# An antibody Fv at the surface of a thioesterase

The target is a thioesterase from the Bacteroidota/Chlorobiota group.

Target sequence: MQTYSKTFEVKWADMDPNRHMRHSVYNDYAAQTRVGMFSDFDLSITEIGRLGFGPVLFREETQFLREINLLETIRVTCALTTMRRDGSRWSFQHEIFKGGENSIKAAQINVDGAWLDLNCRKLGVPTPELQKVMNRFPKTSNYEWLPDKT

Starting Fv, numbered sequentially along each chain: VH: QVQLQQSGPRLVRPSQTLSLTCAISGDSVDSDSYSWSWIRQSPSRGLEWLGRTLQKPLEDDDYAVSVKSRITVNPDTSRNQFTLQLNSVTPEDTALYYCAREVNDYNSKAFYFDYWGQGTLVTVSS VL: QSALTQPASVSGSPGQSITISCTGTSSDVGKKYFYSWYQQHPDKAPKVLLYEASRRASGVSSRFSGSKSGNTASLTISGLQAEDQADYHCSSRTYSTPPVFGGGTKLTVL

Folding the sequences together gives this model.
Amino acid sequence: MQTYSKTFEVKWADMDPNRHMRHSVYNDYAAQTRVGMFSDFDLSITEIGRLGFGPVLFREETQFLREINLLETIRVTCALTTMRRDGSRWSFQHEIFKGGENSIKAAQINVDGAWLDLNCRKLGVPTPELQKVMNRFPKTSNYEWLPDKT
Amino acid sequence: QVQLQQSGPRLVRPSQTLSLTCAISGDSVDSDSYSWSWIRQSPSRGLEWLGRTLQKPLEDDDYAVSVKSRITVNPDTSRNQFTLQLNSVTPEDTALYYCAREVNDYNSKAFYFDYWGQGTLVTVSS
Amino acid sequence: QSALTQPASVSGSPGQSITISCTGTSSDVGKKYFYSWYQQHPDKAPKVLLYEASRRASGVSSRFSGSKSGNTASLTISGLQAEDQADYHCSSRTYSTPPVFGGGTKLTVL
């Protein structure tokens, strides 16, 4: 089983006036999980910057399925859904679960992104070292390679 | 009951290709839950992981740096087996070869080899 | 990790406890390593004992326990029995690196 996740306790500051997690906060937990996965795979934000790159997102899509309440414990997953073979474009899926062992899917988040070359300030092809680590990220069951850039 | 049954030649001449097969019963080679690995053992190097194939049709399989230029590990879904091919062998490739099922569970942090084949002693000599 | 160092041999008497170490290189400090331990009797394939340094695989006796500290994992066998005489192998990996095995430790039960 090739899934990655992190567990969080929902904070007071995450709530809207209806005592539910604000819609904008779902993506914050997704981003925290994605950065955590990079770091666990030895690609901390500092290390990616040293390699001369920074991640950028072009699209976020969130499906809200169940409310998330104050002080609930949530589990947020992260896996690649697509990637170009050179690593220049990629997409992640996140699923948010609540209810502990009786997990209930509360949201699904899909993000599309690319690498910014920090030296020339353009989208670029990551170094072979970065590509190699990305190839080891967990993938969804419906993972597909994107076509090569023409 | 998961079982791994190995087959293949026990004597290979230098410069030839070593080919071994691992047949799986009680599970499927294309299962999403597991990876399928080859590991060898010699008195001088102990246990040495050689490579794996993922359960999905991905082109970038993992191989050990020491054999990366010479190794291929392929699944065969139709026969429910996976193979090792090691090209251009030398006497240093003489070892006891094992296939193994690899657990890779990032959520539970379970990373180990739970089922092993019986082992195949391969001698590389002229 | 590029290498794991185990003692070549250890010995103990029935009923005693022994500990086998598995130490990575200094460049491994600070990385999240996952350790597993295997028992191998003569002419048999290895059998997994522990994973995540200290968790027992299914069917493994509670006499086998493990821990880790820094770049060192330890396997402890309590209440030594004659059938514990075997070779013991450690392995480690990270999320992003392939597994590496130690050189193995021969346990002799006197």

All structures and binding changes described here are computed predictions, with no measurement to confirm them.

## CDR-L3 and CDR-H2

The first mutant is VL Y95V, in CDR-L3. In the starting design, our initial baseline, this tyrosine rests against target Y4, D40 and F41. The mutant is predicted to bind far more weakly and is set aside. It cannot be placed reliably on the target, so its contacts are unknown. A small, branched valine probably cannot cover the surface that the ring does.

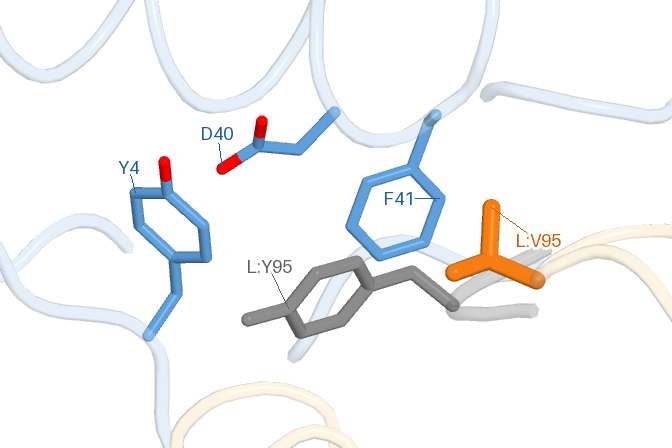
VL Y95V, with the old side chain in gray, the new one in orange, and target Y4, D40 and F41 in blue. Only one of the repeated predictions is pictured each time, with dashes for its possible hydrogen bonds; some don't hold up in repeat predictions, and the text doesn't count them.

VH L58R changes a CDR-H2 leucine that only grazes target K139. Predicted binding is improved, and this mutant becomes the baseline. The arginine lies near target K139, a pairing of like charges that does not explain the gain. One possibility is that a leucine with so little to pack against is poorly suited to this site.

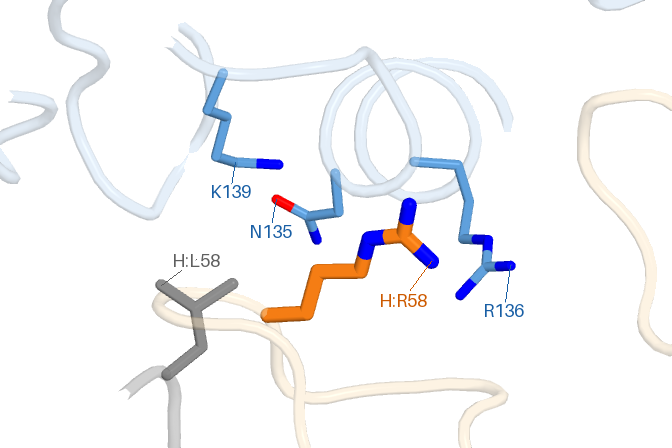
VH L58R near target N135, R136 and K139, with the old binder laid onto the new pose.

Further along CDR-H2, VH D61F replaces an aspartate that lies against target R136. Predicted binding is essentially unchanged, so the aspartate stays. The phenylalanine touches both target N135 and R136, but a nonpolar ring may have little to gain from such polar neighbors.

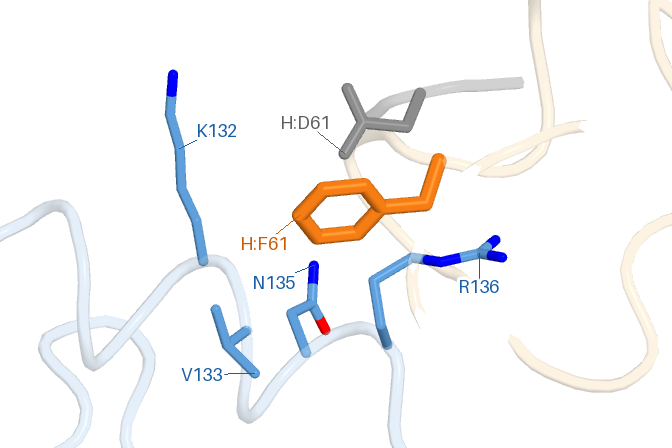
VH D61F beside target K132, V133, N135 and R136.

VL Y95K returns to the tyrosine that covers target Y4, D40 and F41. This mutant is expected to be a much weaker binder and is dropped. As with valine, no dependable model of the complex emerges. Lysine could in principle pair with target D40, yet neither a positive charge nor a small hydrophobic group stands in for tyrosine. This suggests that the patch favors a broad aromatic ring.

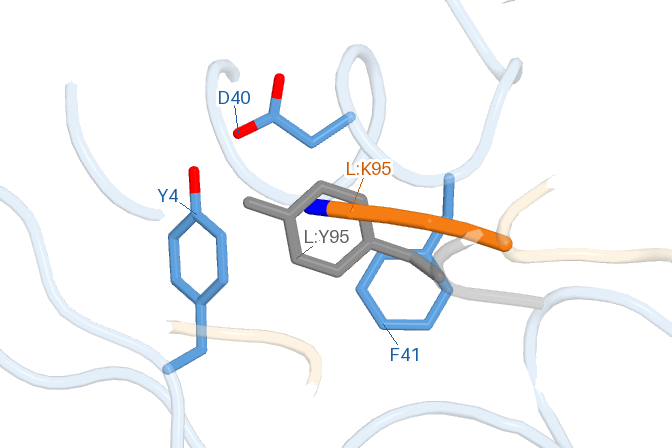
VL Y95K with target Y4, D40 and F41.

## The loops around the target's terminal segments and D42

In CDR-H1, VH S35Y puts a large aromatic residue in place of a serine that lightly brushes target Q2. The modelled interface improves, and the substitution joins VH L58R in the baseline. The tyrosine itself has no consistent contact with the target in this model. Elsewhere, VH N107 gains a hydrogen bond to the backbone of target T3, while VH Y106 loses its packing with target T3, as does VL Y95 with target Y4. These contacts give no clear reason for the gain, which may arise indirectly from how the loops sit.

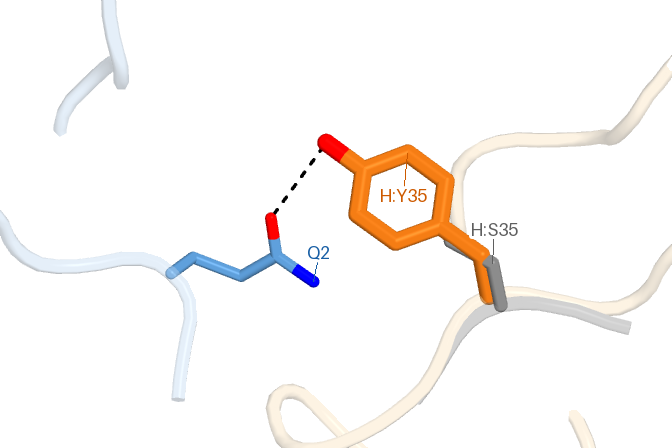
VH S35Y and target Q2.

VH P57G exchanges a CDR-H2 proline, which makes no lasting contact with the target, for glycine. The mutant is predicted to bind more tightly and is carried forward. The glycine skims target N135, K139, Y143 and W145, and new hydrogen bonds link VH R58 to the backbone of target R136, VH E59 to target W145, and VH N104 to target Q2. VH R52 no longer sits close to the like charge of target R136, although VH N107 gives up its bond to the backbone of target T3. Proline restricts the backbone and glycine frees it, so the loop can probably settle closer to the target.

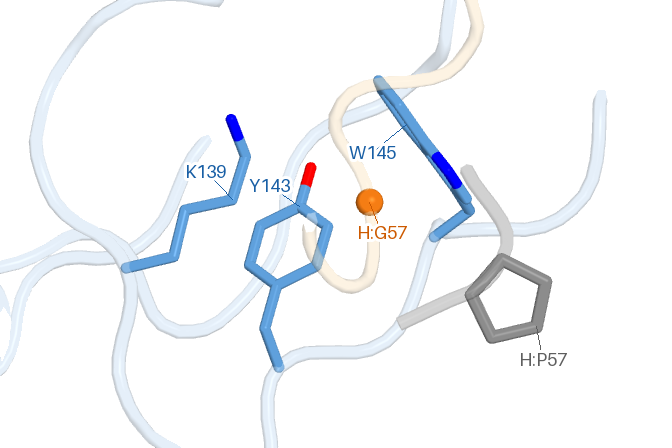
VH P57G near target K139, Y143 and W145, with the old binder superimposed on the new pose.

VL T94R alters a CDR-L3 threonine in marginal contact with target D42. There is no appreciable change in predicted binding, and the baseline stands. The arginine forms a salt bridge with target D42, and VL S96 gains a hydrogen bond to the same residue. However, the bonds from VH E59 to target W145 and from VH D61 to target N135 disappear, along with the packing of VH Y106 against target Q2. The gains and losses plausibly cancel, which is why a new salt bridge has to be judged with the whole interface in view.

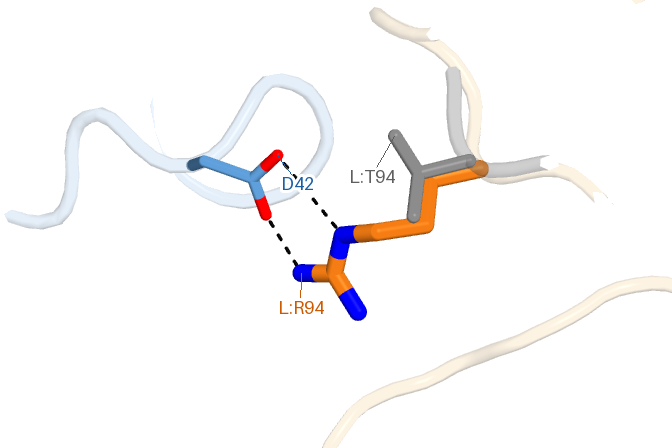
VL T94R next to target D42.

VH S33Y replaces a CDR-H1 serine whose backbone forms a hydrogen bond with target Q2. Predicted binding is reduced, so serine is retained. The tyrosine leans against target M1. Meanwhile VH Y35 loses the contact with target Q2 that it has in the current baseline, and VH K56 and VH R58 lose their bonds to the target backbone at Y143 and R136, respectively. The added bulk may disturb the seating of both CDR-H1 and CDR-H2.

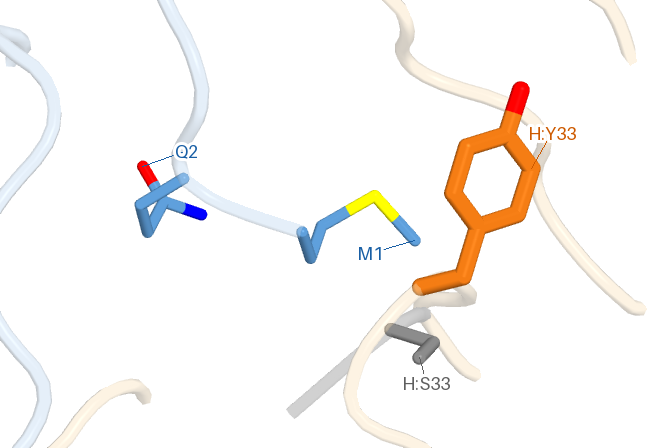
VH S33Y beside target M1 and Q2.

VH R58G removes the arginine introduced earlier, which now lies against target R136 and bonds to its backbone while remaining near target K139. The mutant is expected to bind about as well as the baseline and is not adopted. Glycine only just reaches target N135, and the bonds from VH E59 to target W145 and from VH N104 to target Q2 are lost. The contacts alone do not account for the neutral result. Relief of charge repulsion may offset the losses, and the earlier gain may have owed as much to removing leucine as to adding arginine.

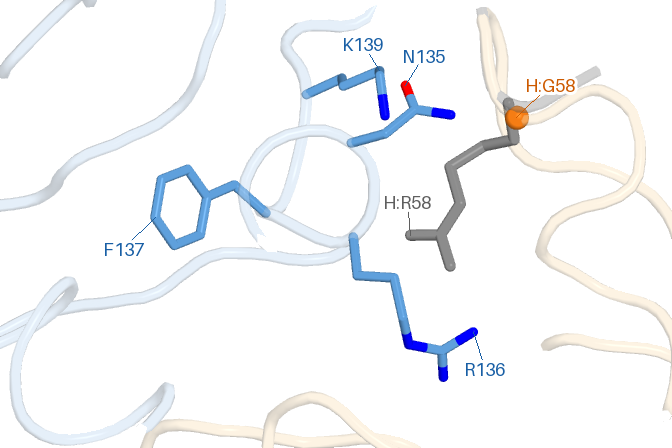
VH R58G with target N135, R136, F137 and K139.

## CDR-H3 and the surrounding loops

VH Y106L changes a CDR-H3 tyrosine nestled among target Q2, T3, Y4, F41 and P138. This mutant is expected to be a stronger binder and becomes the baseline. Leucine keeps all of those contacts except target T3. The backbone of VH G57 now bonds to target K139, VH R58 bonds to target Q2, and VH N107 rests against target Y4. In exchange, the design loses the hydrogen bonds from VH E59 to target W145 and from VH N107 to target S5, and the salt bridge from VL K32 to target D40. A compact nonpolar side chain probably fits the hydrophobic patch of target Y4, F41 and P138 more comfortably.

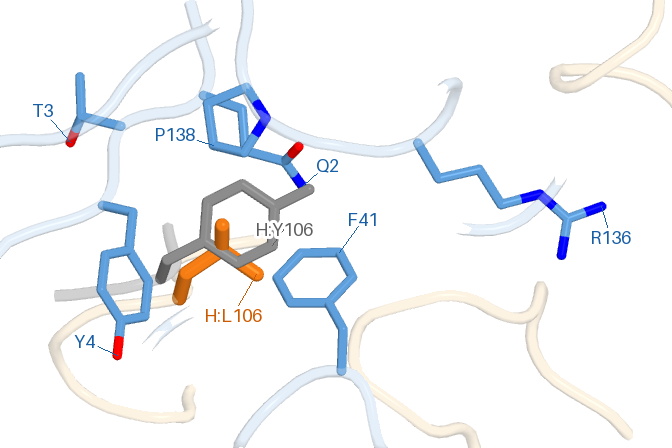
VH Y106L among target Q2, T3, Y4, F41, R136 and P138.

In CDR-L1, VL K32S shortens a lysine that lies along target D40, bonds to the backbone of target S39, and uses its own backbone to bond to target D42. The modelled interface deteriorates sharply, and lysine is kept. Serine makes no stable contact with the target. VH R58 and VL S96 also lose interactions with target R136, and VH D61 loses its bond to target N135. The lysine's reach, and perhaps its positive charge, seems to hold the loop against this acidic stretch.

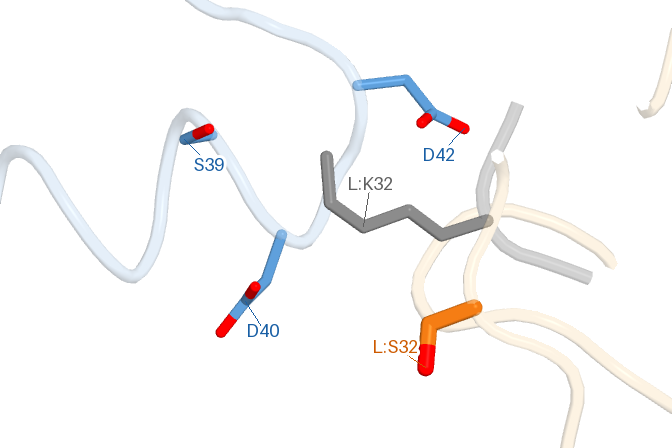
VL K32S facing target S39, D40 and D42.

VH N107S replaces a CDR-H3 asparagine that touches target Y4 and forms hydrogen bonds with target T3 and the backbone of target S5. Predicted binding is greatly reduced, and the mutant is discarded. Serine manages only a bond to target S5. VH K56 and VH L106 pick up some packing, but VL K32 loses its hold on target S39 and D40, and VH D61 on target N135. The longer amide of asparagine, with separate donor and acceptor groups, can probably bridge partners that a short hydroxyl side chain cannot.

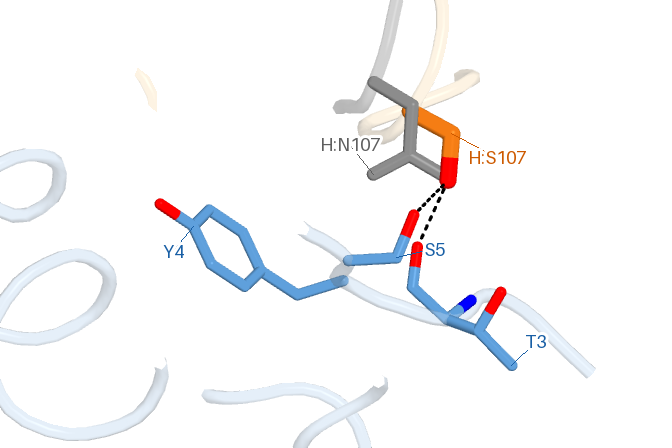
VH N107S alongside target T3, Y4 and S5.

VH L106H puts histidine in place of the leucine that contacts target Q2, Y4, F41 and P138. The mutant is predicted to bind much more weakly, so leucine remains. Histidine touches only target Y4 and F41. Its neighbor VH N107 gains a bond to target S5 but loses target T3 and Y4, and the bond from VH G57 to target K139 goes too. A polar ring is likely a poor match for this largely nonpolar patch.

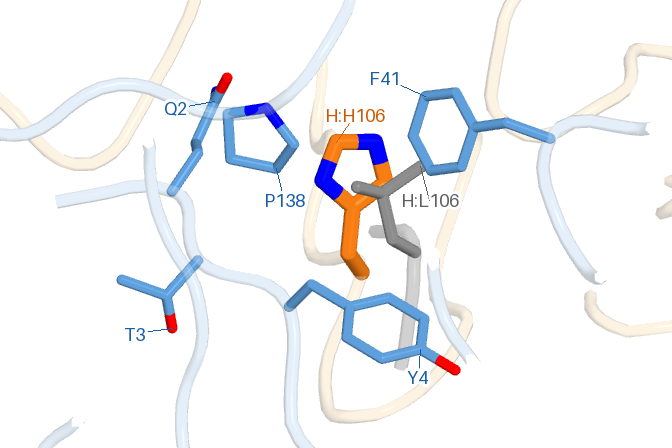
VH L106H among target Q2, T3, Y4, F41 and P138.

VL S96T adds a methyl group to a CDR-L3 serine that sits against target F41 and R136 and bonds to the latter through its backbone. A far weaker binder is expected, and the baseline keeps serine. Threonine makes the same contacts, so these do not explain the drop. Elsewhere, VL K32 regains its salt bridge with target D40 but loses its bond to target D42, VL Y95 leaves target Y4, and VH G57 loses its bond to target K139. Branching in a tight space may push the neighbors out of position, even when a substitution looks conservative.

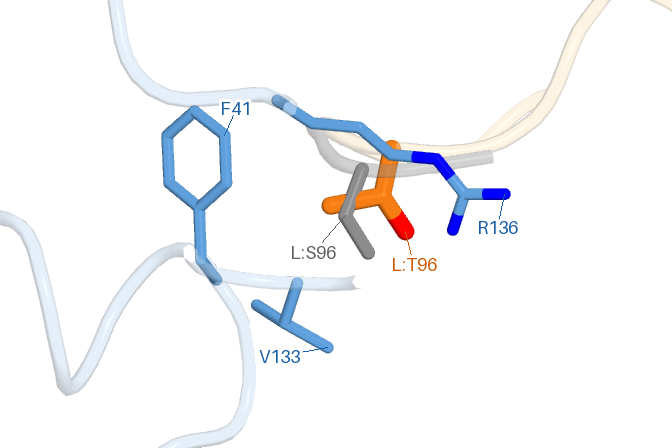
VL S96T with target F41, V133 and R136.

VH L106R places a long, charged side chain where leucine meets target Q2, Y4, F41 and P138. The modelled interface deteriorates severely, and the substitution is rejected. Arginine bonds to target Q2 but packs only against target F41. VH N107 and VL S96 gain hydrogen bonds, while VH G57, VH R58 and VH D61 lose those to target K139, Q2 and N135, respectively. As with histidine, new polar contacts apparently cannot make up for lost nonpolar packing.

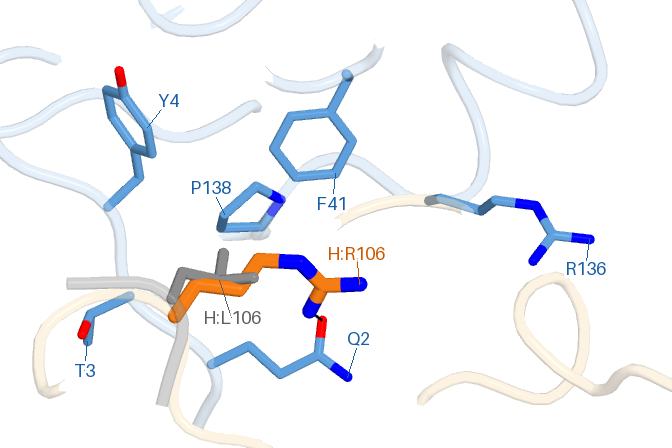
VH L106R among target Q2, T3, Y4, F41, R136 and P138.

VH S33I revisits the CDR-H1 serine, which in the present baseline only brushes target M1. The mutant is predicted to bind more weakly and is not kept. Isoleucine makes equally little contact, and the Fv shifts on the target. New contacts join VH D32 to target M1, VH E59 to target K139, and VL K32 to target D40, but VH G57 and VH R58 lose hydrogen bonds. Together with the tyrosine mutant, this suggests that a larger residue here unsettles CDR-H2.

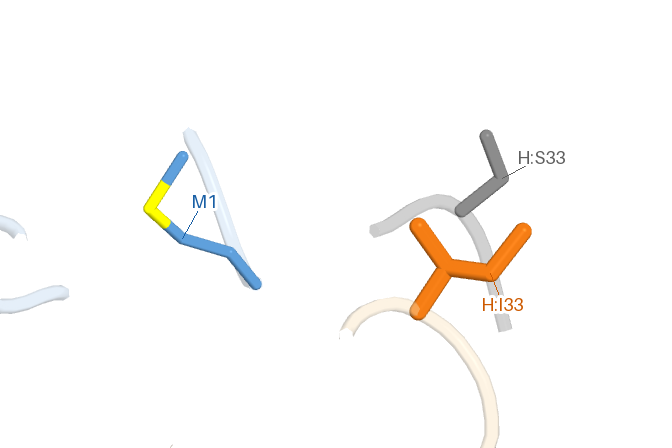
VH S33I near target M1.

## The interface as a whole

The best design carries VH S35Y, VH P57G, VH L58R and VH Y106L, with VL unchanged. Its interface is modelled with confidence, and it is predicted to bind far more tightly than the starting Fv.

Final sequence: VH: QVQLQQSGPRLVRPSQTLSLTCAISGDSVDSDSYYWSWIRQSPSRGLEWLGRTLQKGREDDDYAVSVKSRITVNPDTSRNQFTLQLNSVTPEDTALYYCAREVNDLNSKAFYFDYWGQGTLVTVSS VL: QSALTQPASVSGSPGQSITISCTGTSSDVGKKYFYSWYQQHPDKAPKVLLYEASRRASGVSSRFSGSKSGNTASLTISGLQAEDQADYHCSSRTYSTPPVFGGGTKLTVL

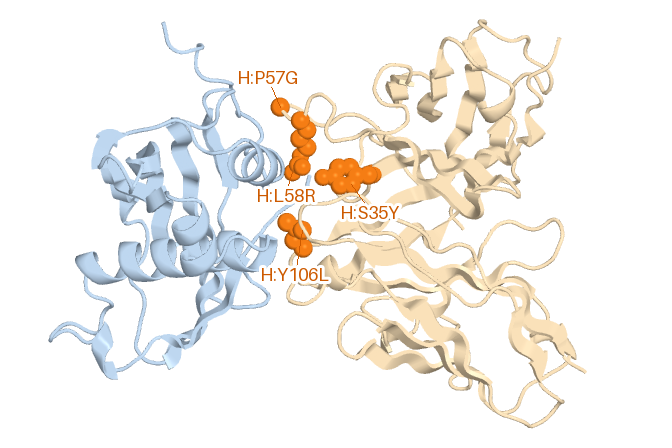
The final complex, with the target in pale blue, the binder in pale orange, and the side chains that differ from the start as orange spheres.

The predictions favor a binder that covers target Y4 and F41 with a compact hydrophobic residue at VH 106, where leucine does best of those tried, and an aromatic tyrosine at VL 95. Around this core they favor asparagine at VH 107 to bridge target T3 and S5, a long, positive lysine at VL 32 beside target D40, and a small serine at VL 96.

In CDR-H2, the models prefer a flexible glycine at VH 57, which appears to help the loop bond to the target's C-terminal segment. Arginine ranks above leucine at VH 58, although glycine does about as well once VH 57 is also glycine. Tyrosine is favored at VH 35, possibly for an indirect reason.

The predictions argue against histidine or arginine at VH 106, losing the ring at VL 95, shortening VH N107 or VL K32, branching at VL 96, and bulk at VH 33. Extra contact from phenylalanine at VH 61 or arginine at VL 94 brings no predicted benefit.